# A nanobody interface with an anti-sigma factor antagonist

The target is an anti-sigma factor antagonist from Streptosporangiaceae.

Target sequence: MAELHISTEPITSDAGDGGSSGSLGVVTVRGTLDFITHEAASELFDKAFAQYGPHLVMDLLGLDFLDSRATGLLVSCWKRALDEGGWLALVAVEKGAARALWITGLASHVPVFPTVEAALAAAPPRAPQ

Starting nanobody, numbered sequentially along its chain: QVQLQESGGGSVQPGGSLTLSCAASGYTPSIWAMGWFRQAPGKENEGVAAIVMNTGGTTYADSVKGRFTISRDNAKDTVYLRMNSLKPEDTAIYYCASGGFFGLERRYFRYWGQGTQVTVSS

This is the structural model for those sequences.
Amino acid sequence: MAELHISTEPITSDAGDGGSSGSLGVVTVRGTLDFITHEAASELFDKAFAQYGPHLVMDLLGLDFLDSRATGLLVSCWKRALDEGGWLALVAVEKGAARALWITGLASHVPVFPTVEAALAAAPPRAPQ
Amino acid sequence: QVQLQESGGGSVQPGGSLTLSCAASGYTPSIWAMGWFRQAPGKENEGVAAIVMNTGGTTYADSVKGRFTISRDNAKDTVYLRMNSLKPEDTAIYYCASGGFFGLERRYFRYWGQGTQVTVSS
């Protein structure tokens, strides 16, 4: 049976000037992200946006499988983040379960980093609305 | 965490060519895209070209398209801007930038070099 596990953790900004705006969430995705699990994933991603949006890092290093239709869900999340004035990055490696990101060409448009640390270091400044 | 060092600026006659380079150092796993920006006196800072380091995807400002080429050397964490058919209006300080977004808007880039001067005059 294909299983999907998603958890979200906040990242607190450590701004010394007190100018921090908004929060950032790290969404950890493990198991199988495909047509069967994609609706459950969509609901959990919606909750992450409601709680931490629109600034998310999606950690896909723990995926076992990602199909091409589920890549579309990741694109929708990325577009939603941009539409809400935020930022979304993926954490994945080309020779891992998320290789579809490179095969579809998505890794040329959606930021992809090898680690959560690298994604957090690259995040653009979050300006007040 | 990322330091950027530009080189290759200088003076050239109209129609001439220059190649700028930018070497990245420090915490380079955080580099997804690099780009070039320029600021002429009395003008706004504008994006010139950008490249996604891991895929080679590029974008250019309309004003330089067909004349400028951005390229990368991942072994050296370095990007280049080959500038051909230079015009007086290309005179500016050119800045290298790096960040976690792809595009030509300044907000896309977190780390910046100190700039290198390009002057195009007869």

Every structure and binding outcome described here is computed rather than measured.

## The target's C-terminal region and W87

The first design changes the binder's P to M at position 29, R to F at 107 and R to V at 110. P29 grazes target F113, P114 and A118, R107 grazes target P124, and R110 hydrogen-bonds to the target backbone at A123. Predicted binding is weaker than for the starting nanobody, which remains the incumbent. No reliable complex emerges, though valine's inability to form that side-chain bond may contribute.

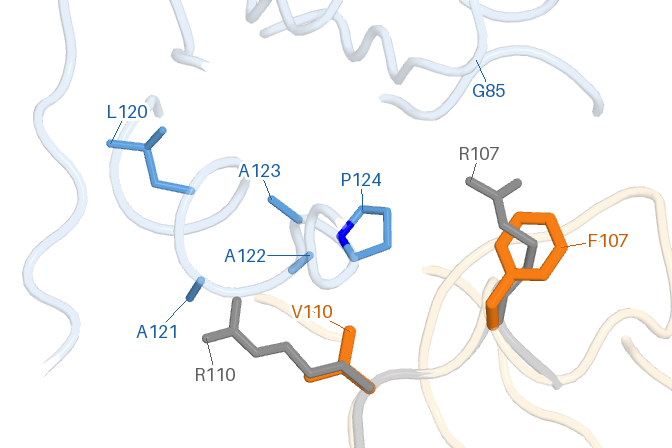
R to V at 110 and R to F at 107, overlaid on the incumbent's pose near target A123 and P124, with old side chains gray, new ones orange and target residues blue. Each close-up shows one of several predicted models, with close polar atoms joined by dashes; a bond that most other predictions lack is treated as absent in the text.

The next design substitutes S to K at position 30, which rests against target A118, A121 and A122, and Y to S at 111, which bonds to the target's A121 backbone. The pair is computed to be unfavorable. Its placement is uncertain, but lysine may be too long for this alanine surface.

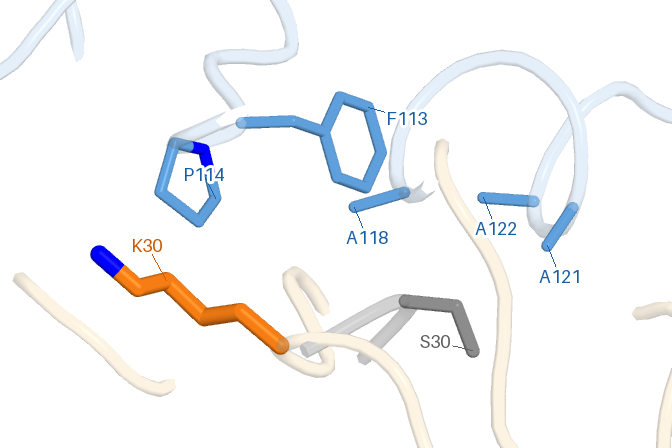
S to K at 30, overlaid on the incumbent's pose beside target A118, A121 and A122.

Binder F101 lies against target L82 and W87. F to A at position 101 comes with P to G at 29 and N to Y at 54, where asparagine skims target A107. These mutations are predicted to weaken binding and leave no dependable structure. Lost hydrophobic contact is one possible cause.

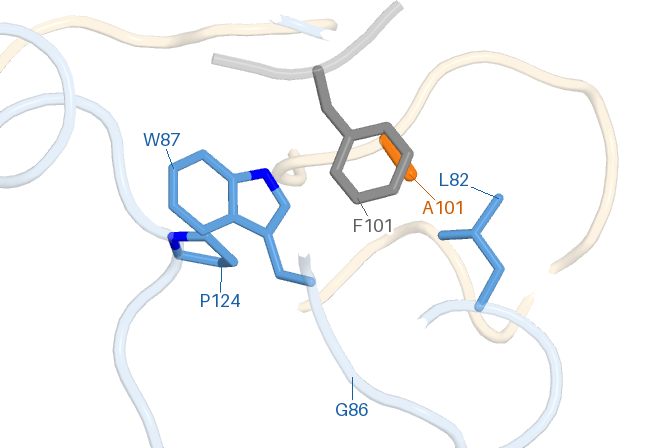
F to A at 101, with target L82 and W87.

Another design combines I to Y at position 31, V to Y at 52 and Y to L at 111. I31 and V52 lightly contact target F113 and S108, respectively, while Y111 bonds to the target backbone. Predicted binding is weaker. The added tyrosines might crowd the interface, but the geometry is too uncertain to tell.

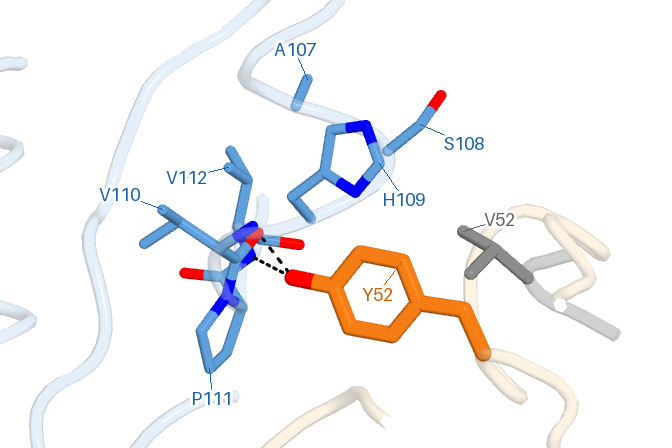
V to Y at 52, beside target A107 through V112.

## The target backbone around H109 and A122

In CDR1, W32 covers target S108, H109, V110, P111 and F113. W to Y at position 32 is tried with A to V at 33, which has no stable contact, and N to Y at 54, near target A107. The combination is computed to be unfavorable, and without a trustworthy complex the cause cannot be assigned.

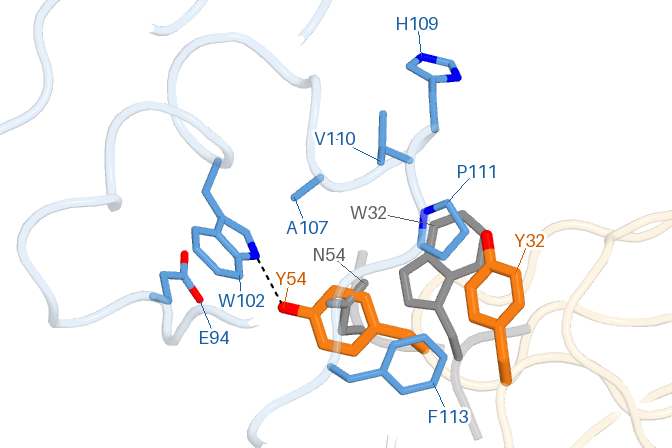
W to Y at 32 and N to Y at 54, with target W102, A107, P111 and F113.

The sixth design makes P to A at position 29, near target F113, with R to N at 110 and Y to S at 111, replacing the partners of the target's A123 and A121 backbone. Predicted binding is stronger, and this design becomes the incumbent. Binder N110 now bonds to both sites, plausibly compensating as S111 loses steady contact. A29 keeps proline's light contacts, binder Y27 gains a bond to the target's A118 backbone, and W32 loses its packing against target S108.

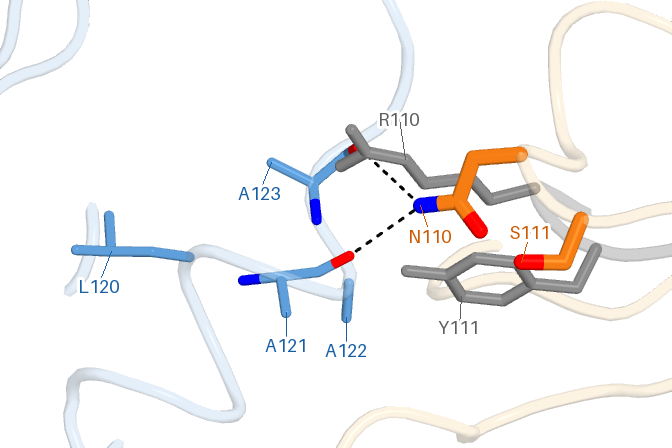
R to N at 110 and Y to S at 111, with target L120 through A123.

On this background, CDR3 receives G to D at position 99, G to R at 100 and N to G at 110. G99 brushes target A122, the G100 backbone bonds to target W87 and A122, and N110 holds target A121 and A123. Predicted binding is far weaker, with no settled arrangement. The new side chains may obstruct a close backbone approach while the asparagine's bonds are also lost.

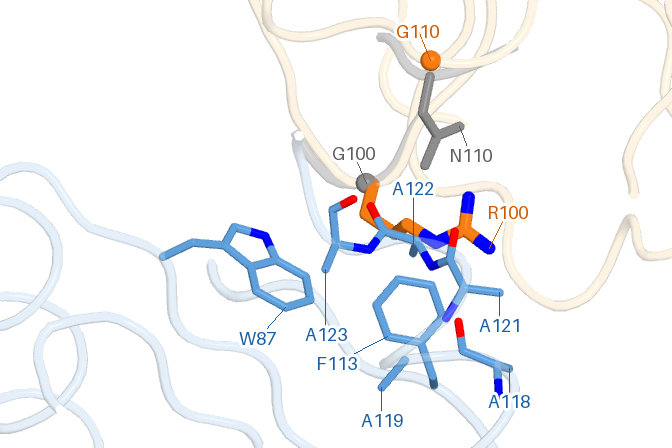
G to R at 100 and N to G at 110, overlaid on the incumbent's pose near target W87 and A121 through A123.

G to N at position 100 alters the same glycine, now alongside T to Y at 55, a CDR2 residue resting on target S108. The pair is computed to be strongly unfavorable. Both mutations add bulk at existing contacts, although no reliable model confirms a clash.

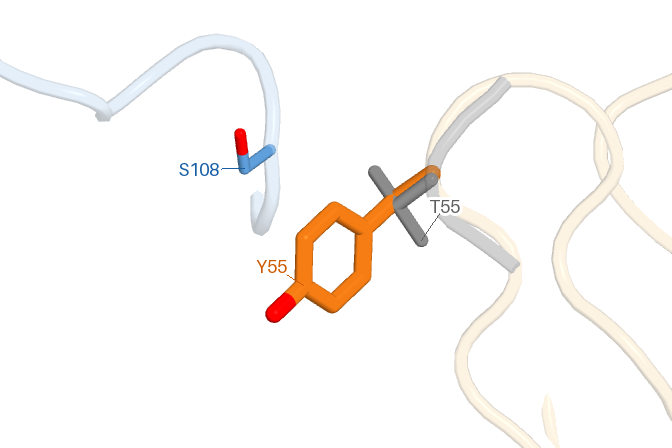
T to Y at 55, overlaid on the incumbent's pose beside target S108.

Next come S to D at position 30, I to W at 31 and T to S at 55, which respectively meet the target's helical alanines, F113 and S108. They are predicted to weaken binding greatly. The binding mode is unresolved, but placing a charge against alanines could be costly.

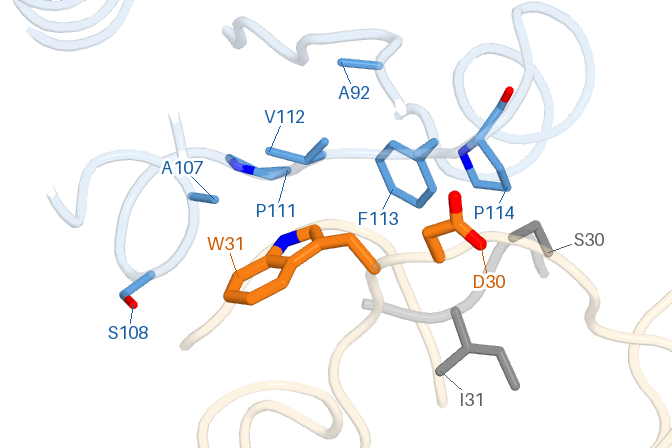
S to D at 30 and I to W at 31, overlaid on the incumbent's pose near target P111 through P114.

## The A107 to F113 segment and the surface around L82

The tenth design introduces W to F at position 32, F to N at 102 and N to R at 110. In the incumbent, W32 covers target H109, V110, P111 and F113, F102 has no consistent partner, and N110 bonds to target A121 and A123. Predicted binding is far stronger, and all three mutations carry forward.

F32 gives up target H109 but reaches A107 and V112, N102 meets target L82, and R110 bonds to the target's A123 backbone. Binder V52 settles against target S108, while T55 bonds to it and contacts target A107. The smaller ring may let CDR2 sit closer, though its contribution is not isolated. The gain comes despite G100 losing its backbone bonds and S30 its packing against target A122.

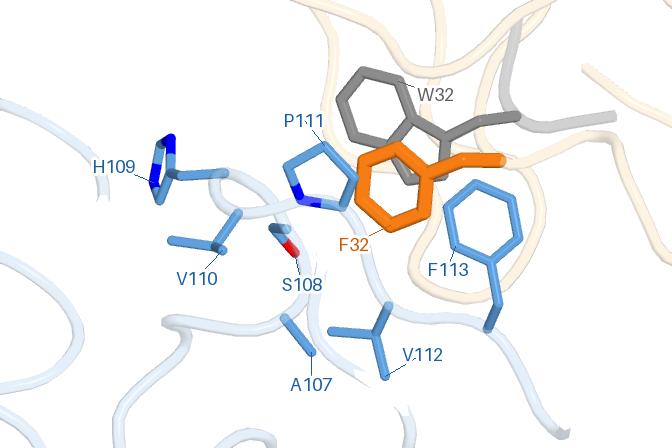
W to F at 32, with target A107 through F113.

The following design carries Y to E at position 27, G to S at 100 and Y to Q at 108. Y27 lies on target A118 and A121, and G100 now only skims the target. Y108 lies against target L82, W87 and P124 and bonds to the G86 backbone. The set is computed to be highly unfavorable. Q108 disengages and E27 merely grazes target A121, so lost aromatic packing probably outweighs the new bonds from S100 to target W87 and A122.

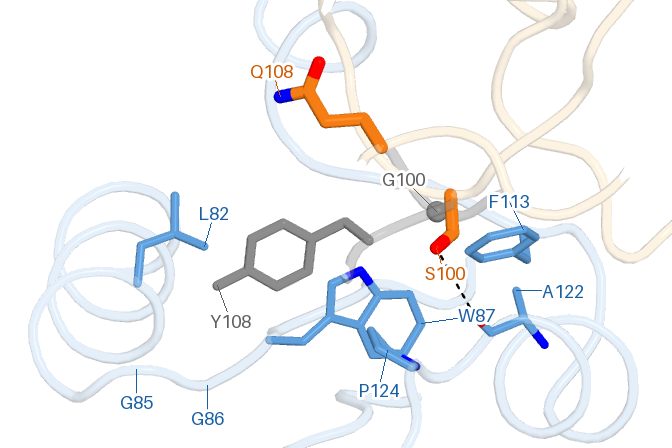
G to S at 100 and Y to Q at 108, with target L82, G86, W87, A122 and P124.

F to Y at position 32, G to A at 100 and N to F at 102 alter residues facing the target's P111 segment, W87 and L82, respectively. Predicted binding is much weaker. Y32 bonds to the target backbone from A107 to H109 and A100 engages target W87 and A122, but F102 leaves target L82, and binder Y108 loses its hold on L82, G86 and W87. A rearranged CDR3 may cost more than the new bonds supply.

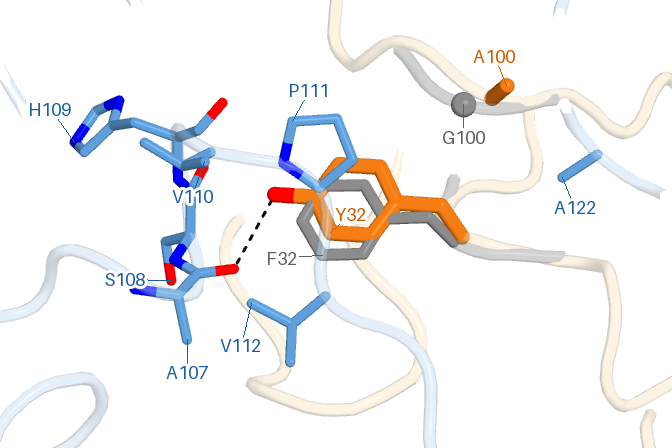
F to Y at 32 and G to A at 100, with target A107 through V112 and A122.

Within CDR3, G to Y at position 100 and F to L at 101 replace light contacts around target W87 and P111, while Y to V at 108 replaces the ring against target W87 and P124. This is predicted to weaken binding sharply. No credible complex results, so crowding at 100 and lost packing at 108 remain conjectures.

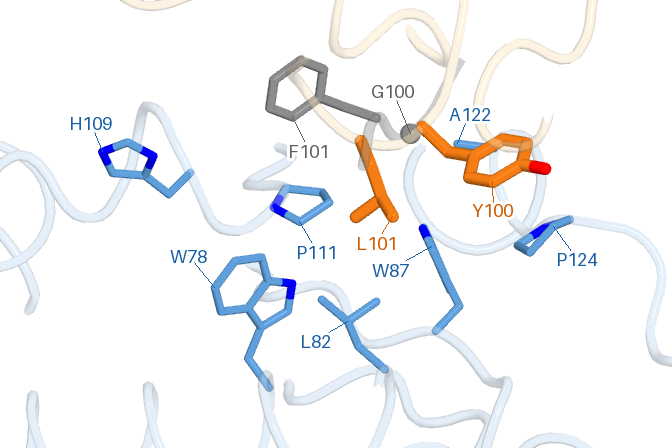
G to Y at 100 and F to L at 101, with target L82, W87 and P111.

## CDR3 and its neighbors around target W87 and P111

The fourteenth design joins Y to Q at position 27, G to S at 100 and R to N at 110, whose original residues meet the target's helical alanines, W87 region and A123 backbone, respectively. Predicted binding is weaker. S100 bonds to target W87 and N110 to the target backbone at A121 and A122, yet Q27 only brushes the helix and binder N102 leaves target L82. Again, added hydrogen bonds seem not to repay lost packing.

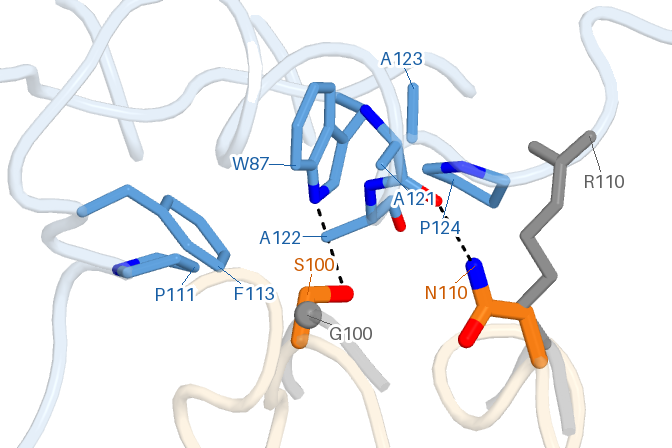
R to N at 110 and G to S at 100, with target W87, P111 and A121 through A123.

V to I at position 52, against target S108, is paired with F to L at 101, in loose contact with target W87, S108, H109 and P111. The result is computed to be strongly unfavorable. I52 retains its partner and L101 meets target W78 and P111, but binder F32 and T55 both lose packing with target A107, and F32 also with V112. The loss may therefore arise through neighboring residues.

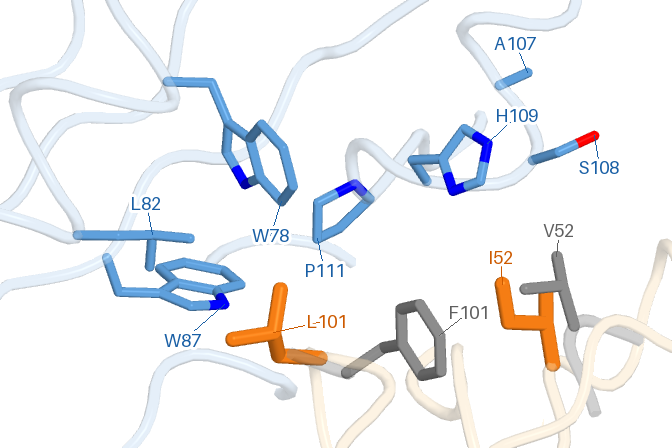
F to L at 101 and V to I at 52, with target W78, S108 and P111.

Another design makes T to I at position 55, R to F at 107 and R to Y at 110. T55 bonds to target S108, R107 skims target G85 and P124, and R110 bonds to target A123. Predicted binding is far weaker, and the placement is unreliable. Disrupted polar contacts are a plausible cause.

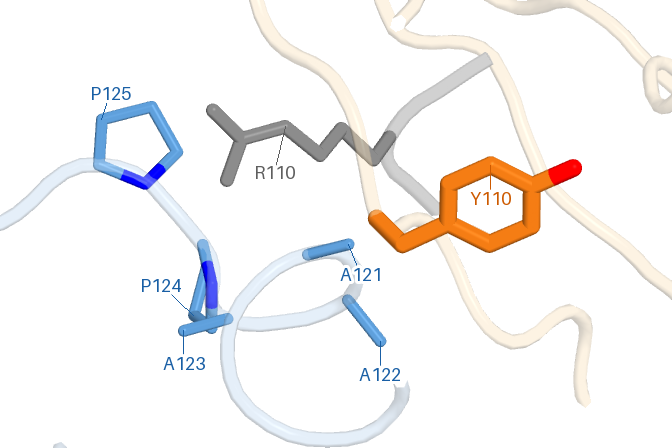
R to Y at 110, with target A121 through P125.

G to D at position 100 and F to I at 101 change neighbors that both lightly touch target W87 and P111. Together they are predicted to weaken binding greatly. No dependable structure explains why, though aspartate would seem poorly suited to this largely nonpolar patch.

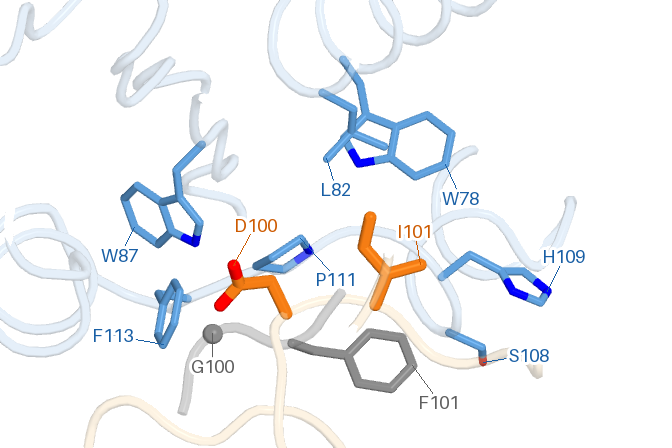
G to D at 100 and F to I at 101, with target W87, P111 and F113.

F to I at position 101, at that same loose contact, is then combined with F to Y at 32, whose ring covers target A107 and V110 through F113. Predicted binding is stronger, making this the incumbent. Y32 preserves the packing and adds bonds to the target backbone from A107 to V110, while I101 only grazes target P111. New bonds link binder N54 to target W102, the binder's G100 backbone to target W87, and binder N102 to the target's S108 backbone, although N102 and Y108 lose packing with target L82. Tyrosine's hydroxyl plausibly helps, but both mutations also occur in unfavorable designs, so their value appears to depend on context.

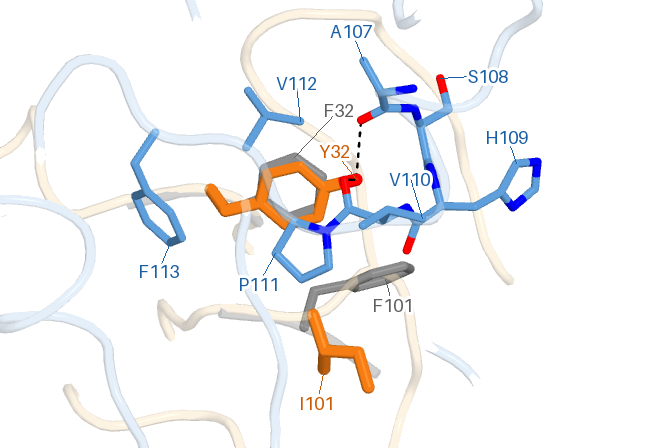
F to Y at 32 and F to I at 101, with target A107 through F113.

## The interface as a whole

This last design is the best overall, with predicted binding far stronger than at the start. It retains P to A at position 29, W to Y at 32, F to I at 101, F to N at 102 and Y to S at 111.

Final sequence: QVQLQESGGGSVQPGGSLTLSCAASGYTASIYAMGWFRQAPGKENEGVAAIVMNTGGTTYADSVKGRFTISRDNAKDTVYLRMNSLKPEDTAIYYCASGGINGLERRYFRSWGQGTQVTVSS

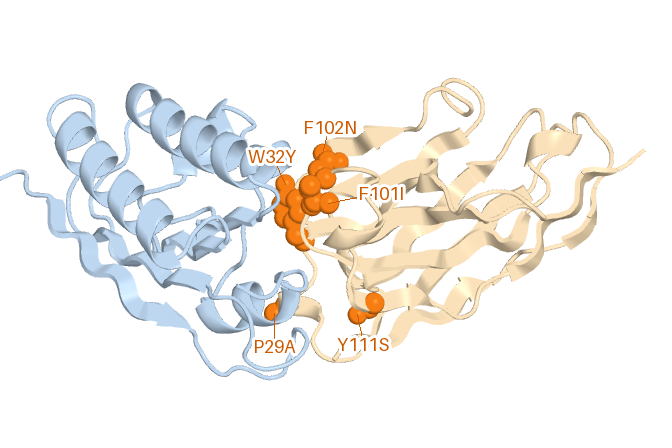
The final complex, with the target pale blue, the binder pale orange and side chains that differ from the start as orange spheres.

Because no mutation is tested alone, preferences at individual positions are inferences. The predictions favor a single aromatic ring at binder position 32, with tyrosine able both to cover the target's A107 to F113 segment and to bond to its backbone. They also favor tyrosine at 27 against target A118 and A121, and at 108 against target W87 and P124. Around these rings, the binder does best with compact S30 and V52 and with polar N54, T55, N102 and R110 supplying hydrogen bonds.

Glycine is preferred at binder position 100, since every design replacing it has weaker predicted binding. The predictions likewise discourage charge at 30, added bulk in CDR2, and trading established aromatic packing for extra hydrogen bonds.